The surface covered by the nanobody combined aromatic and charged side chains on neighboring β-strands with the loops around them. It belonged to a DUF1579 domain-containing protein from the Terrabacteria group. All structures and outcomes described here were predicted by a structural model, and none was measured.

Target sequence: MPAAQARRGLTDGAPSERNGPAARTVFEWILNGQFLLQRAEIPDVPTAPDVHAIIGVDRDGPGYLQHYFDSRGVARVYAMTLDGDVWRLVRSVEDFSPLNFWQRFTGTFSEDGGVIRGAWETSPDGSSWEHDFDLTYTRLA

Starting nanobody, numbered sequentially rather than by an antibody scheme: QLQLVESGGGLVQAGGSMRLSCAASRNILSFVMGWHRQAPGKQRELVAKIFSPSIDYADSVKGRFTISRDNTKNTVYLQMNSLKVEDTAVYYCAAIHDTLDIDYWGQGTQVTVSS

This is the structural model for those sequences.
Amino acid sequence: MPAAQARRGLTDGAPSERNGPAARTVFEWILNGQFLLQRAEIPDVPTAPDVHAIIGVDRDGPGYLQHYFDSRGVARVYAMTLDGDVWRLVRSVEDFSPLNFWQRFTGTFSEDGGVIRGAWETSPDGSSWEHDFDLTYTRLA
Amino acid sequence: QLQLVESGGGLVQAGGSMRLSCAASRNILSFVMGWHRQAPGKQRELVAKIFSPSIDYADSVKGRFTISRDNTKNTVYLQMNSLKVEDTAVYYCAAIHDTLDIDYWGQGTQVTVSS
């Protein structure tokens, strides 16, 4: 599981310099290959949250769960699917860091798998979704 | 791109009330919305912030100011009651993205409290 860069930002109509610096994201198998750990950090911005997310099989349904933790003490749970070249995350239940809105991510792998182009969306009610920000992962060599 | 436009400032006598508004150009659900102020010769300071369900106030305004938001109008309000001369400042609306290192600021609105 090689390292990747992830760029987050509001790229619709914004100049490229308004995007924050790229996060370095590393994926690695842990606990005898039972879980995938996703670690993300932005070394040049010490106030940006560092993230550990743990992905495992959802034993109560199809797909996976992503358990998200960050250096602010935020803890969330996303339902995760990977259908063909489409990676989805949805915050579908209340969790440990409540919000008055819901979140989802949809990302699409490039043909060679070296890029995931995606976006996060928000919803006040779980049914009406609006764009929040774009997120592109690019594999590092 | 997120644009913020403040309105509602002006001159008010001490003990009076005033409501500031901040209109955003897009939905603001994932932003920590806040009001900051800067008095002459002083550093800009946080007055109030809201990121549902959390609301926080500076100690100097607690009990007198109320922040609120209307997500259907993409608007944040600051209701200021029992105003004091010390509340005189330029008030700025700010939107700070919850997870990104991106913030947006309005141009500010002057609030002047006369004795």
């Amino acid at each position: 599981m090689p390292a990747a860069q992830a760029r987050r930002g509001l790229t619709d109509g914004a100049p490229s310099e308004r995007n924050g610096p790229a996060a370095r994201t590393v994926f690695e198998w842990i606990l005898n290959g039972q879980f995938l750990l996703q670690r993300a950090e932005i070394p040049d911005v010490p106030t940006a949250p560092d993230v550990h997310a743990i992905i495992g099989v959802d034993r109560d349904g199809p797909g996976y769960l992503q358990h998200y933790f960050d250096s602010r003490g935020v803890a969330r749970v996303y339902a995760m699917t990977l259908d063909g070249d489409v990676w989805r995350l949805v915050r579908s239940v209340e969790d440990f860091s409540p919000l008055n809105f819901w979140q989802r991510f949809t990302g699409t792998f490039s043909e060679d798998g070296g890029v995931i182009r995606g976006a996060w969306e928000t919803s006040p009610d779980g049914s009406s979704w609006e764009h929040d920000f774009d997120l592109t992962y690019t594999r590092l060599a | 791109q997120l644009q913020l436009v403040e309105s509602g400032g002006g001159l008010v006598q001490a003990g009076g009330s005033m409501r500031l508004s901040c209109a955003a150009s897009r939905n603001i659900l994932s932003f920590v919305m806040g009001w900051h102020r800067q008095a002459p010769g002083k550093q800009r300071e946080l007055v109030a912030k809201i990121f549902s369900p959390s609301i926080d106030y500076a100690d100097s305004v607690k009990g007198r100011f109320t922040i609120s938001r209307d997500n259907t109008k993409n608007t944040v309000y600051l209701q200021m009651n029992s105003l004091k001369v010390e509340d005189t400042a330029v008030y700025y609306c700010a939107a700070i993205h919850d997870t990104l290192d991106i913030d947006y600021w309005g141009q500010g609105t002057q609030v002047t409290v006369s004795s």

The first mutant combined H97I and D101E in CDR3. His97 had hydrogen-bonded to target Asp132 and rested against Phe133, while Asp101 lay against target Val45. The predicted binding call was a loss, so the starting design remained the running best. The mutant could not be placed reliably on the target, leaving no contacts to explain the result.

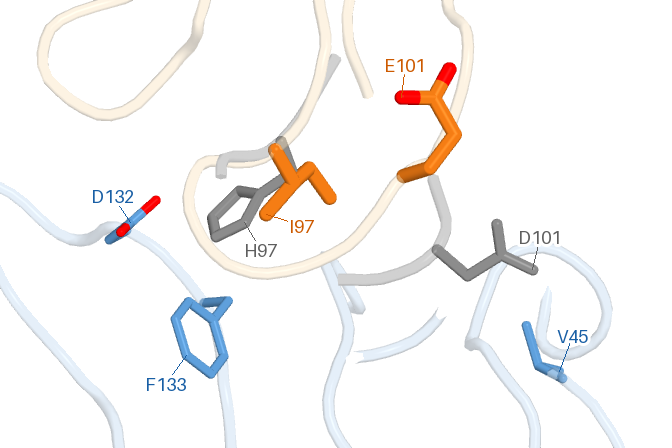
H97I and D101E are laid onto the earlier pose near target Val45, Asp132 and Phe133, with old side chains gray, new ones orange and target residues blue. Here and below, any dashes link polar atoms that lie close in one sampled model; the text goes by what most predictions agree on, which may be fewer bonds.

D101G removed the side chain that had met target Val45. Compared with the running best, it was predicted to bind far more strongly, and it was carried forward. Gly101 made a backbone hydrogen bond to target Thr47. Glycine's flexibility and small size probably let CDR3 approach this loop, and removing a charge from beside valine may also have helped.

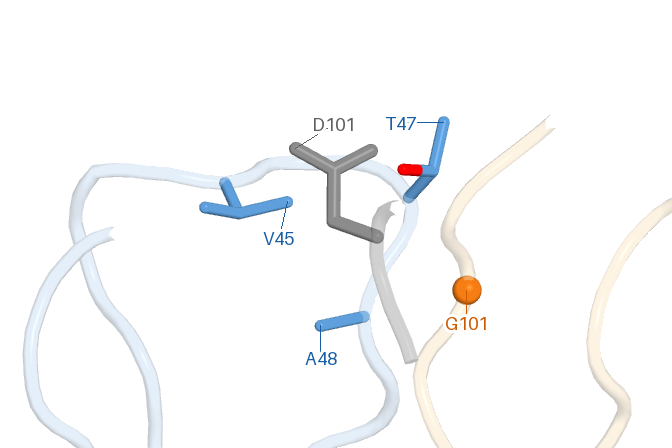
D101G is shown with target Val45, Thr47 and Ala48.

S52G and G101S changed CDR2 Ser52, which touched target Asn100, and the glycine bonded to target Thr47. For modelled binding, the pair was harmful and was dropped. Gly52 only grazed Asn100, while Ser101 lay against target Ala48 without the Thr47 bond. Either loss could have been responsible.

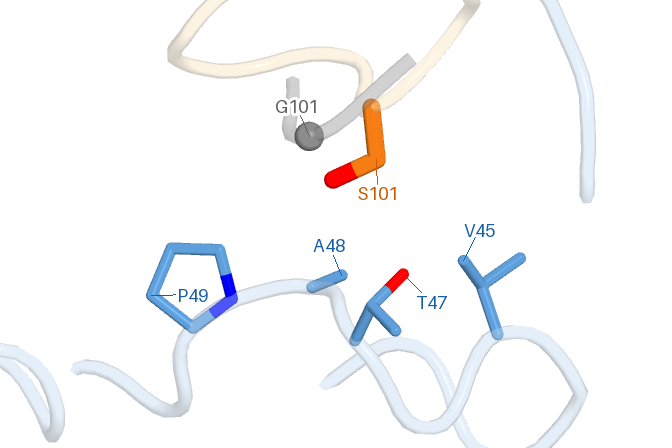
G101S is shown with target Val45, Thr47, Ala48 and Pro49.

T99M and D103T followed in CDR3, where Thr99 touched target Phe133 and Asp103 had no steady partner. The computed binding call was a gain, and both mutations joined the running best. Met99 reached target Trp120 as well as Phe133, whereas Thr103 just brushed target Thr47. A longer, flexible nonpolar side chain plausibly fitted the aromatic patch better, although neither mutation was tested alone.

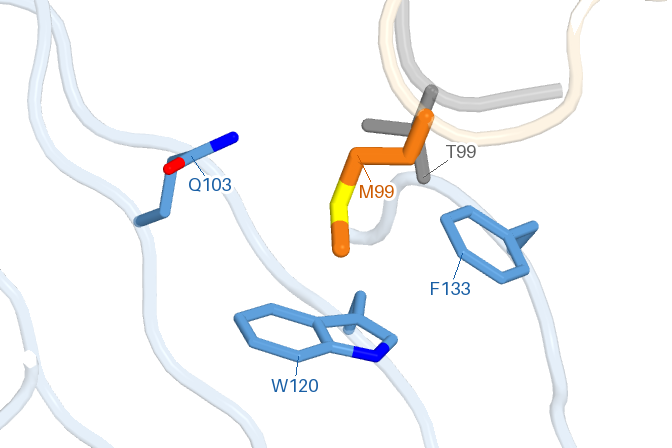
T99M is shown with target Gln103, Trp120 and Phe133.

D98Q and M99Y altered that methionine and its neighbor Asp98, which formed salt bridges with target Arg72 and Arg76 and a backbone hydrogen bond to Arg72. Against the running best, predicted binding was weaker, and neither was kept. Gln98 hydrogen-bonded to Arg72 but could form no salt bridge. Tyr99 bonded to target Arg76 and Gln103 and still touched Phe133, but not Trp120. The new hydrogen bonds apparently did not repay the lost charge pairing or packing.

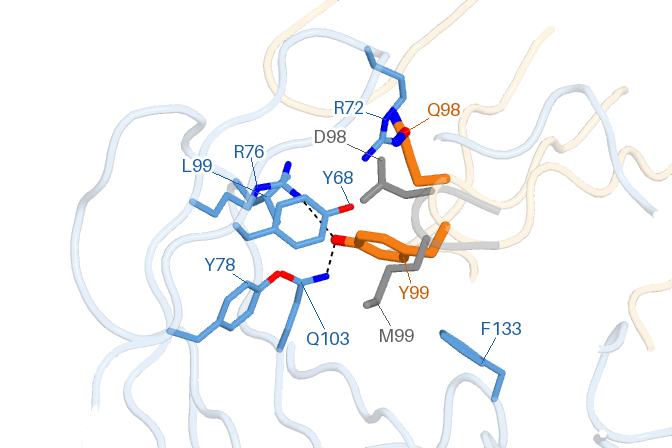
D98Q and M99Y are shown with target Arg72, Arg76, Gln103 and Phe133.

L29M replaced a CDR1 leucine nestled against target Phe101, Thr122 and Pro124. For predicted binding, it was essentially inconsequential, and leucine stayed. Met29 retained the Phe101 and Pro124 contacts, suggesting that nonpolar contact with those rings mattered more than reaching Thr122.

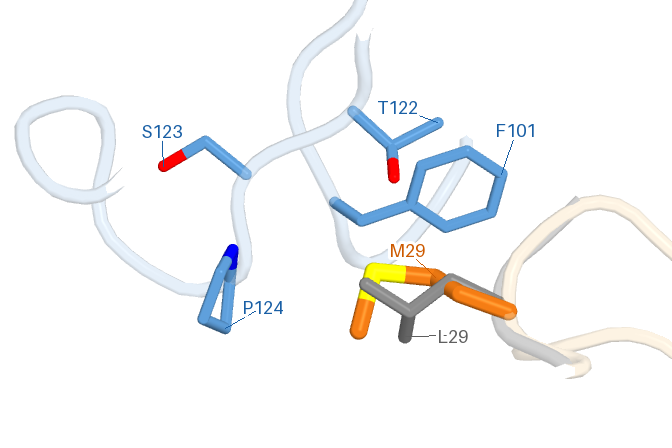
L29M is shown with target Phe101, Thr122, Ser123 and Pro124.

P53R and D98T changed CDR2 Pro53, which skimmed target Pro98 and Leu99, and the salt-bridging Asp98. The modelled binding call was little change, and the running best stood. Thr98 kept only the backbone bond to target Arg72. Meanwhile Arg53 lay against target Asn100, and the binder's Ser52 gained contact with target Leu99 and a bond to the Asn100 backbone. Gains in CDR2 may have offset the lost salt bridges, or a small residue at position 98 may have cost little.

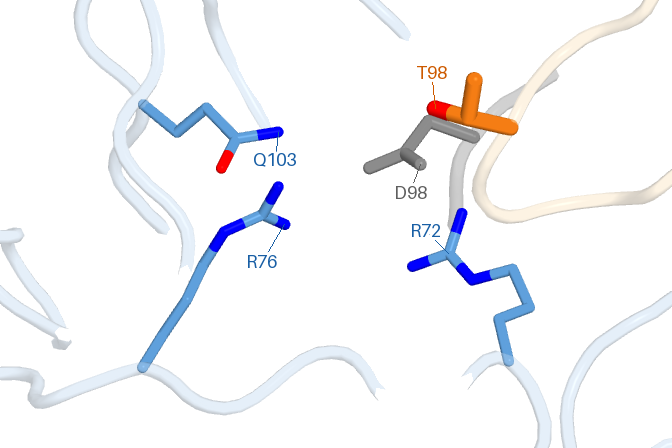
D98T is shown with target Arg72, Arg76 and Gln103.

L29I and D98W revisited the leucine beside target Phe101 and the aspartate paired with the target arginines. Relative to the running best, computed binding was weaker, and the mutant was set aside. Ile29 lost target Thr122, as the tolerated methionine had. Trp98 kept the backbone bond, spread over target Arg76, Leu99, Phe101 and Gln103, and bonded to Asp132. The binder's Leu100 also gained contacts with target Pro21, Thr47 and Ala48. This broader contact perhaps failed to cover the cost of accommodating a bulky ring without salt bridges.

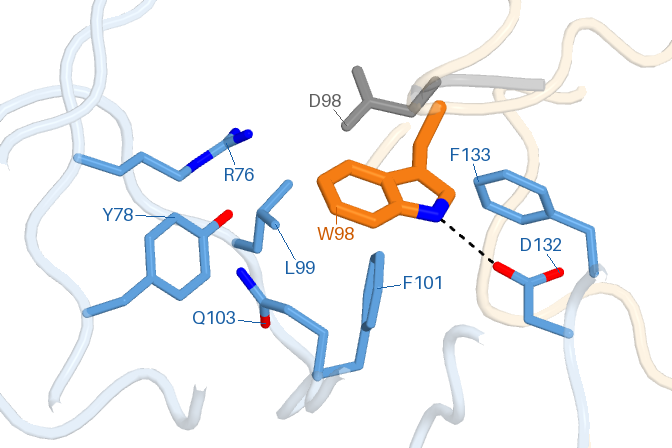
D98W is shown with target Arg76, Leu99, Phe101, Gln103 and Asp132.

S52G and D98R removed the serine side chain beside target Asn100 and reversed the charge facing target Arg72 and Arg76. The combination was predicted to harm binding and was discarded. Gly52 scarcely reached Asn100, and Arg98, though keeping the backbone bond, put positive charge near Arg72. Repulsion probably contributed, despite the binder's Leu100 again making its extra contacts.

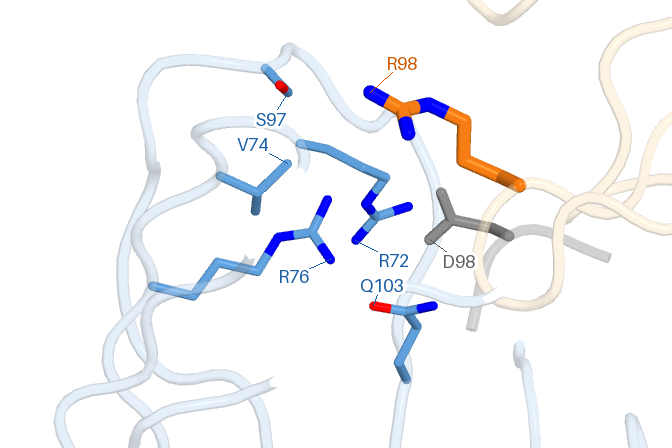
D98R is shown with target Arg72, Val74, Arg76 and Gln103.

R26H and F51Y came next. Arg26 in CDR1 held target Asp132 by a salt bridge and a bond to its backbone, while Phe51 in CDR2 rested on target Leu99 and Phe101. The predicted binding call was a loss, so both original residues stayed. His26 had no lasting contact, and Tyr51 bonded to target Arg76 and kept Leu99 but left Phe101. Histidine, shorter and mostly neutral, probably could not replace arginine, though lost aromatic packing could also explain the result.

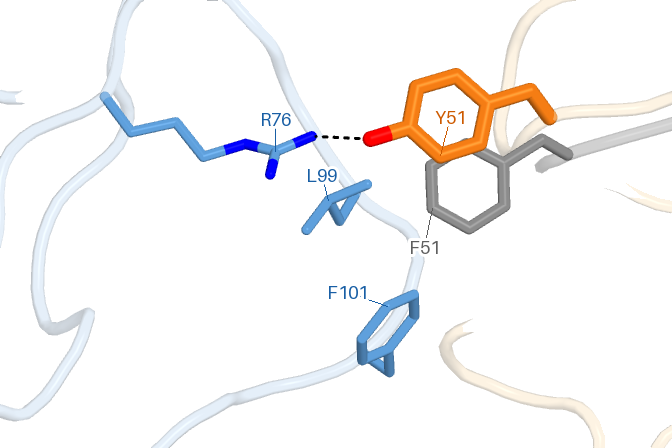
F51Y is shown with target Arg76, Leu99 and Phe101.

P53D and L100R replaced the proline near target Pro98 and Leu99 and a CDR3 leucine lying on target Phe133. Compared with the running best, modelled binding was stronger, and both were carried forward. Asp53 touched and hydrogen-bonded to target Asn100, while Arg100 preserved the Phe133 contact. The binder's Ser52 again gained target Leu99 and the Asn100 backbone. Because this accompanied both arginine and aspartate at position 53, removing proline may have let CDR2 settle closer, although the gain could not be assigned to either mutation alone.

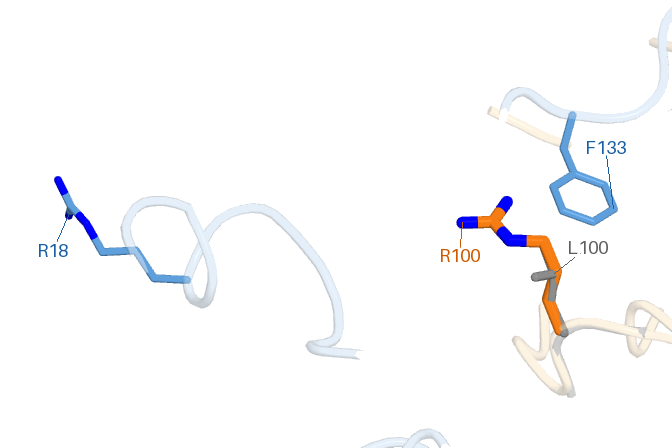
L100R is shown with target Arg18 and Phe133.

N27K changed a CDR1 asparagine hydrogen-bonded to target Glu130. Against the running best, predicted binding was about equivalent, and asparagine was retained. Lys27 lay against Glu130 without forming a salt bridge, and the binder's Leu29 lost target Thr122. Merely bringing opposite charges together seemed to offer little here.

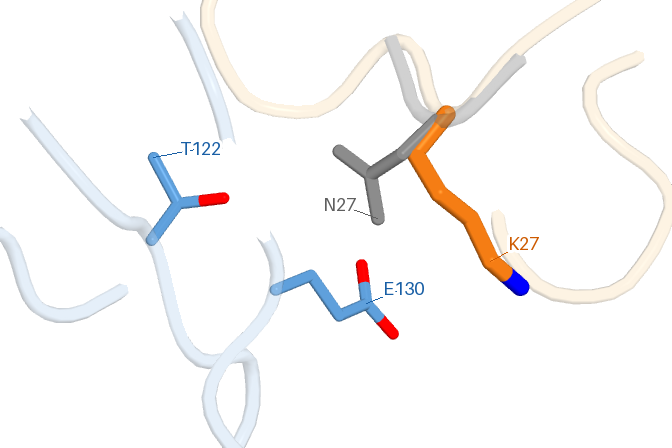
N27K is shown with target Thr122 and Glu130.

S52R replaced the serine that now touched target Leu99 and hydrogen-bonded to Asn100. For computed binding, it was very harmful and was rejected. Arg52 still touched Asn100 but lost the hydrogen bonds and approached target Arg76 and Arg91. Its neighbors suffered too, with Phe51 leaving target Phe101 and Asp53 leaving Asn100. Bulk and charge repulsion probably disturbed the fit of CDR2 as a whole.

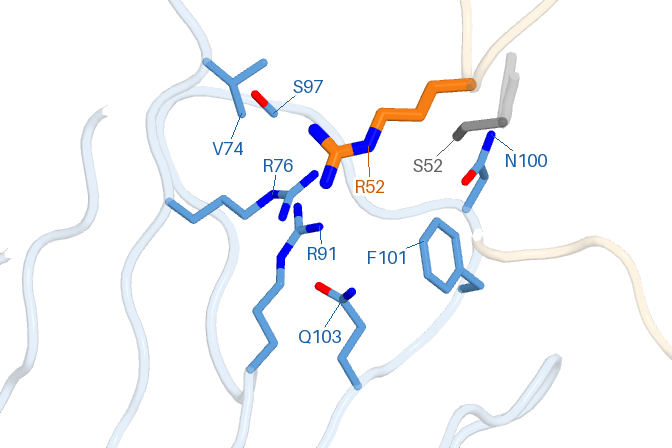
S52R is shown with target Arg76, Arg91, Asn100 and Phe101.

R26K and S30Y changed CDR1 residues that both hydrogen-bonded to target Asp132, with Arg26 also supplying a salt bridge. The modelled binding call was a large loss, and neither was kept. Lys26 found no stable partner despite its charge, and Tyr30 exchanged Asp132 for target Phe101, Thr122 and Glu130. The binder's Leu29, Ser52 and His97 also lost contacts. Releasing Asp132 was a likely cause, perhaps compounded by tyrosine's bulk.

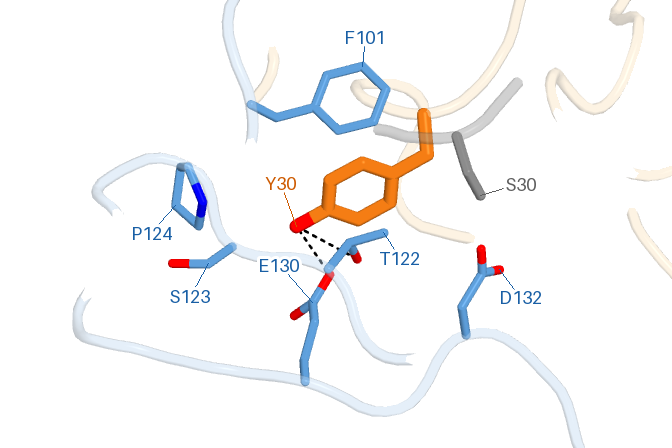
S30Y is shown with target Phe101, Thr122, Glu130 and Asp132.

D98W and M99Y replaced the aspartate facing target Arg72 and Arg76 and the methionine on target Trp120 and Phe133. Relative to the running best, predicted binding was far weaker, and the pair was dropped. Trp98 kept the backbone bond and touched target Gln103 but lacked the salt bridges, while Tyr99 touched only Phe133. Adjacent large rings probably fitted poorly, since each made fewer contacts than in its earlier mutant.

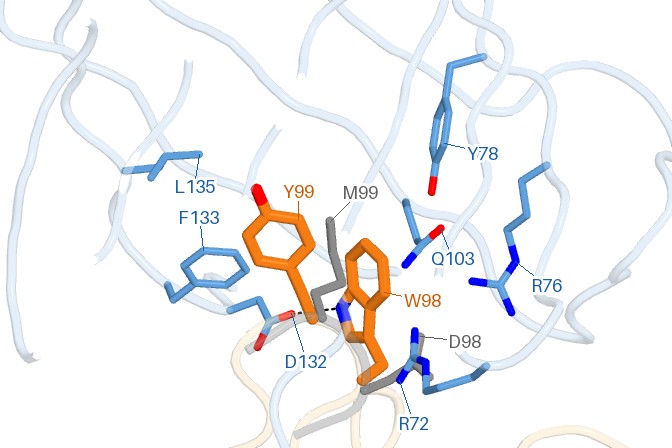
D98W and M99Y are shown with target Arg72, Arg76, Gln103 and Phe133.

The best design overall carried P53D, T99M, L100R, D101G and D103T. It had a confidently modelled interface and was predicted to bind far better than the start.

Final sequence: QLQLVESGGGLVQAGGSMRLSCAASRNILSFVMGWHRQAPGKQRELVAKIFSDSIDYADSVKGRFTISRDNTKNTVYLQMNSLKVEDTAVYYCAAIHDMRGITYWGQGTQVTVSS

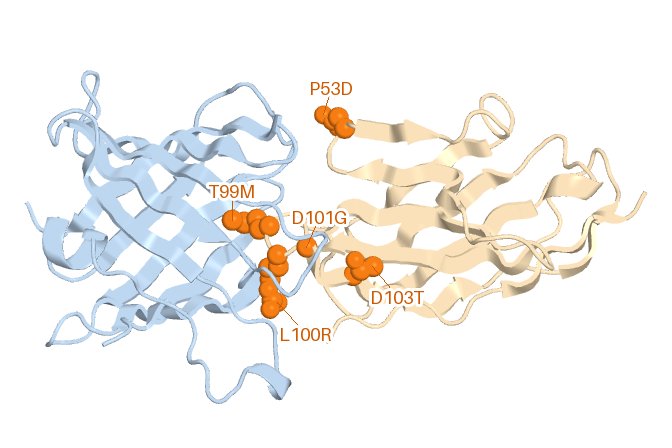
The final complex is shown with the target pale blue, the binder pale orange and side chains that differ from the start as orange spheres.

Taken together, the predictions favored a CDR3 with glycine at position 101, whose backbone reached target Thr47 and whose benefit was the only one isolated. They also favored flexible, nonpolar Met99 against target Trp120 and Phe133, with His97 beside target Asp132 and a small residue, probably best acidic, at position 98 facing target Arg72 and Arg76. Either leucine or arginine at position 100 could contact Phe133.

In CDR1, the preferred designs held target Asp132 through Arg26 and Ser30, and covered target Phe101 and Pro124 with leucine or methionine at position 29. In CDR2, they kept aromatic Phe51 on target Leu99 and Phe101, with small, polar Ser52 and a polar replacement for proline at position 53 engaging target Asn100. The predictions disfavored positive charge at binder positions 52 and 98, large rings at 30, 98 and 99, and mutations that released Asp132, although most of this evidence came from paired mutations. Additional contacts alone did not ensure better predicted binding.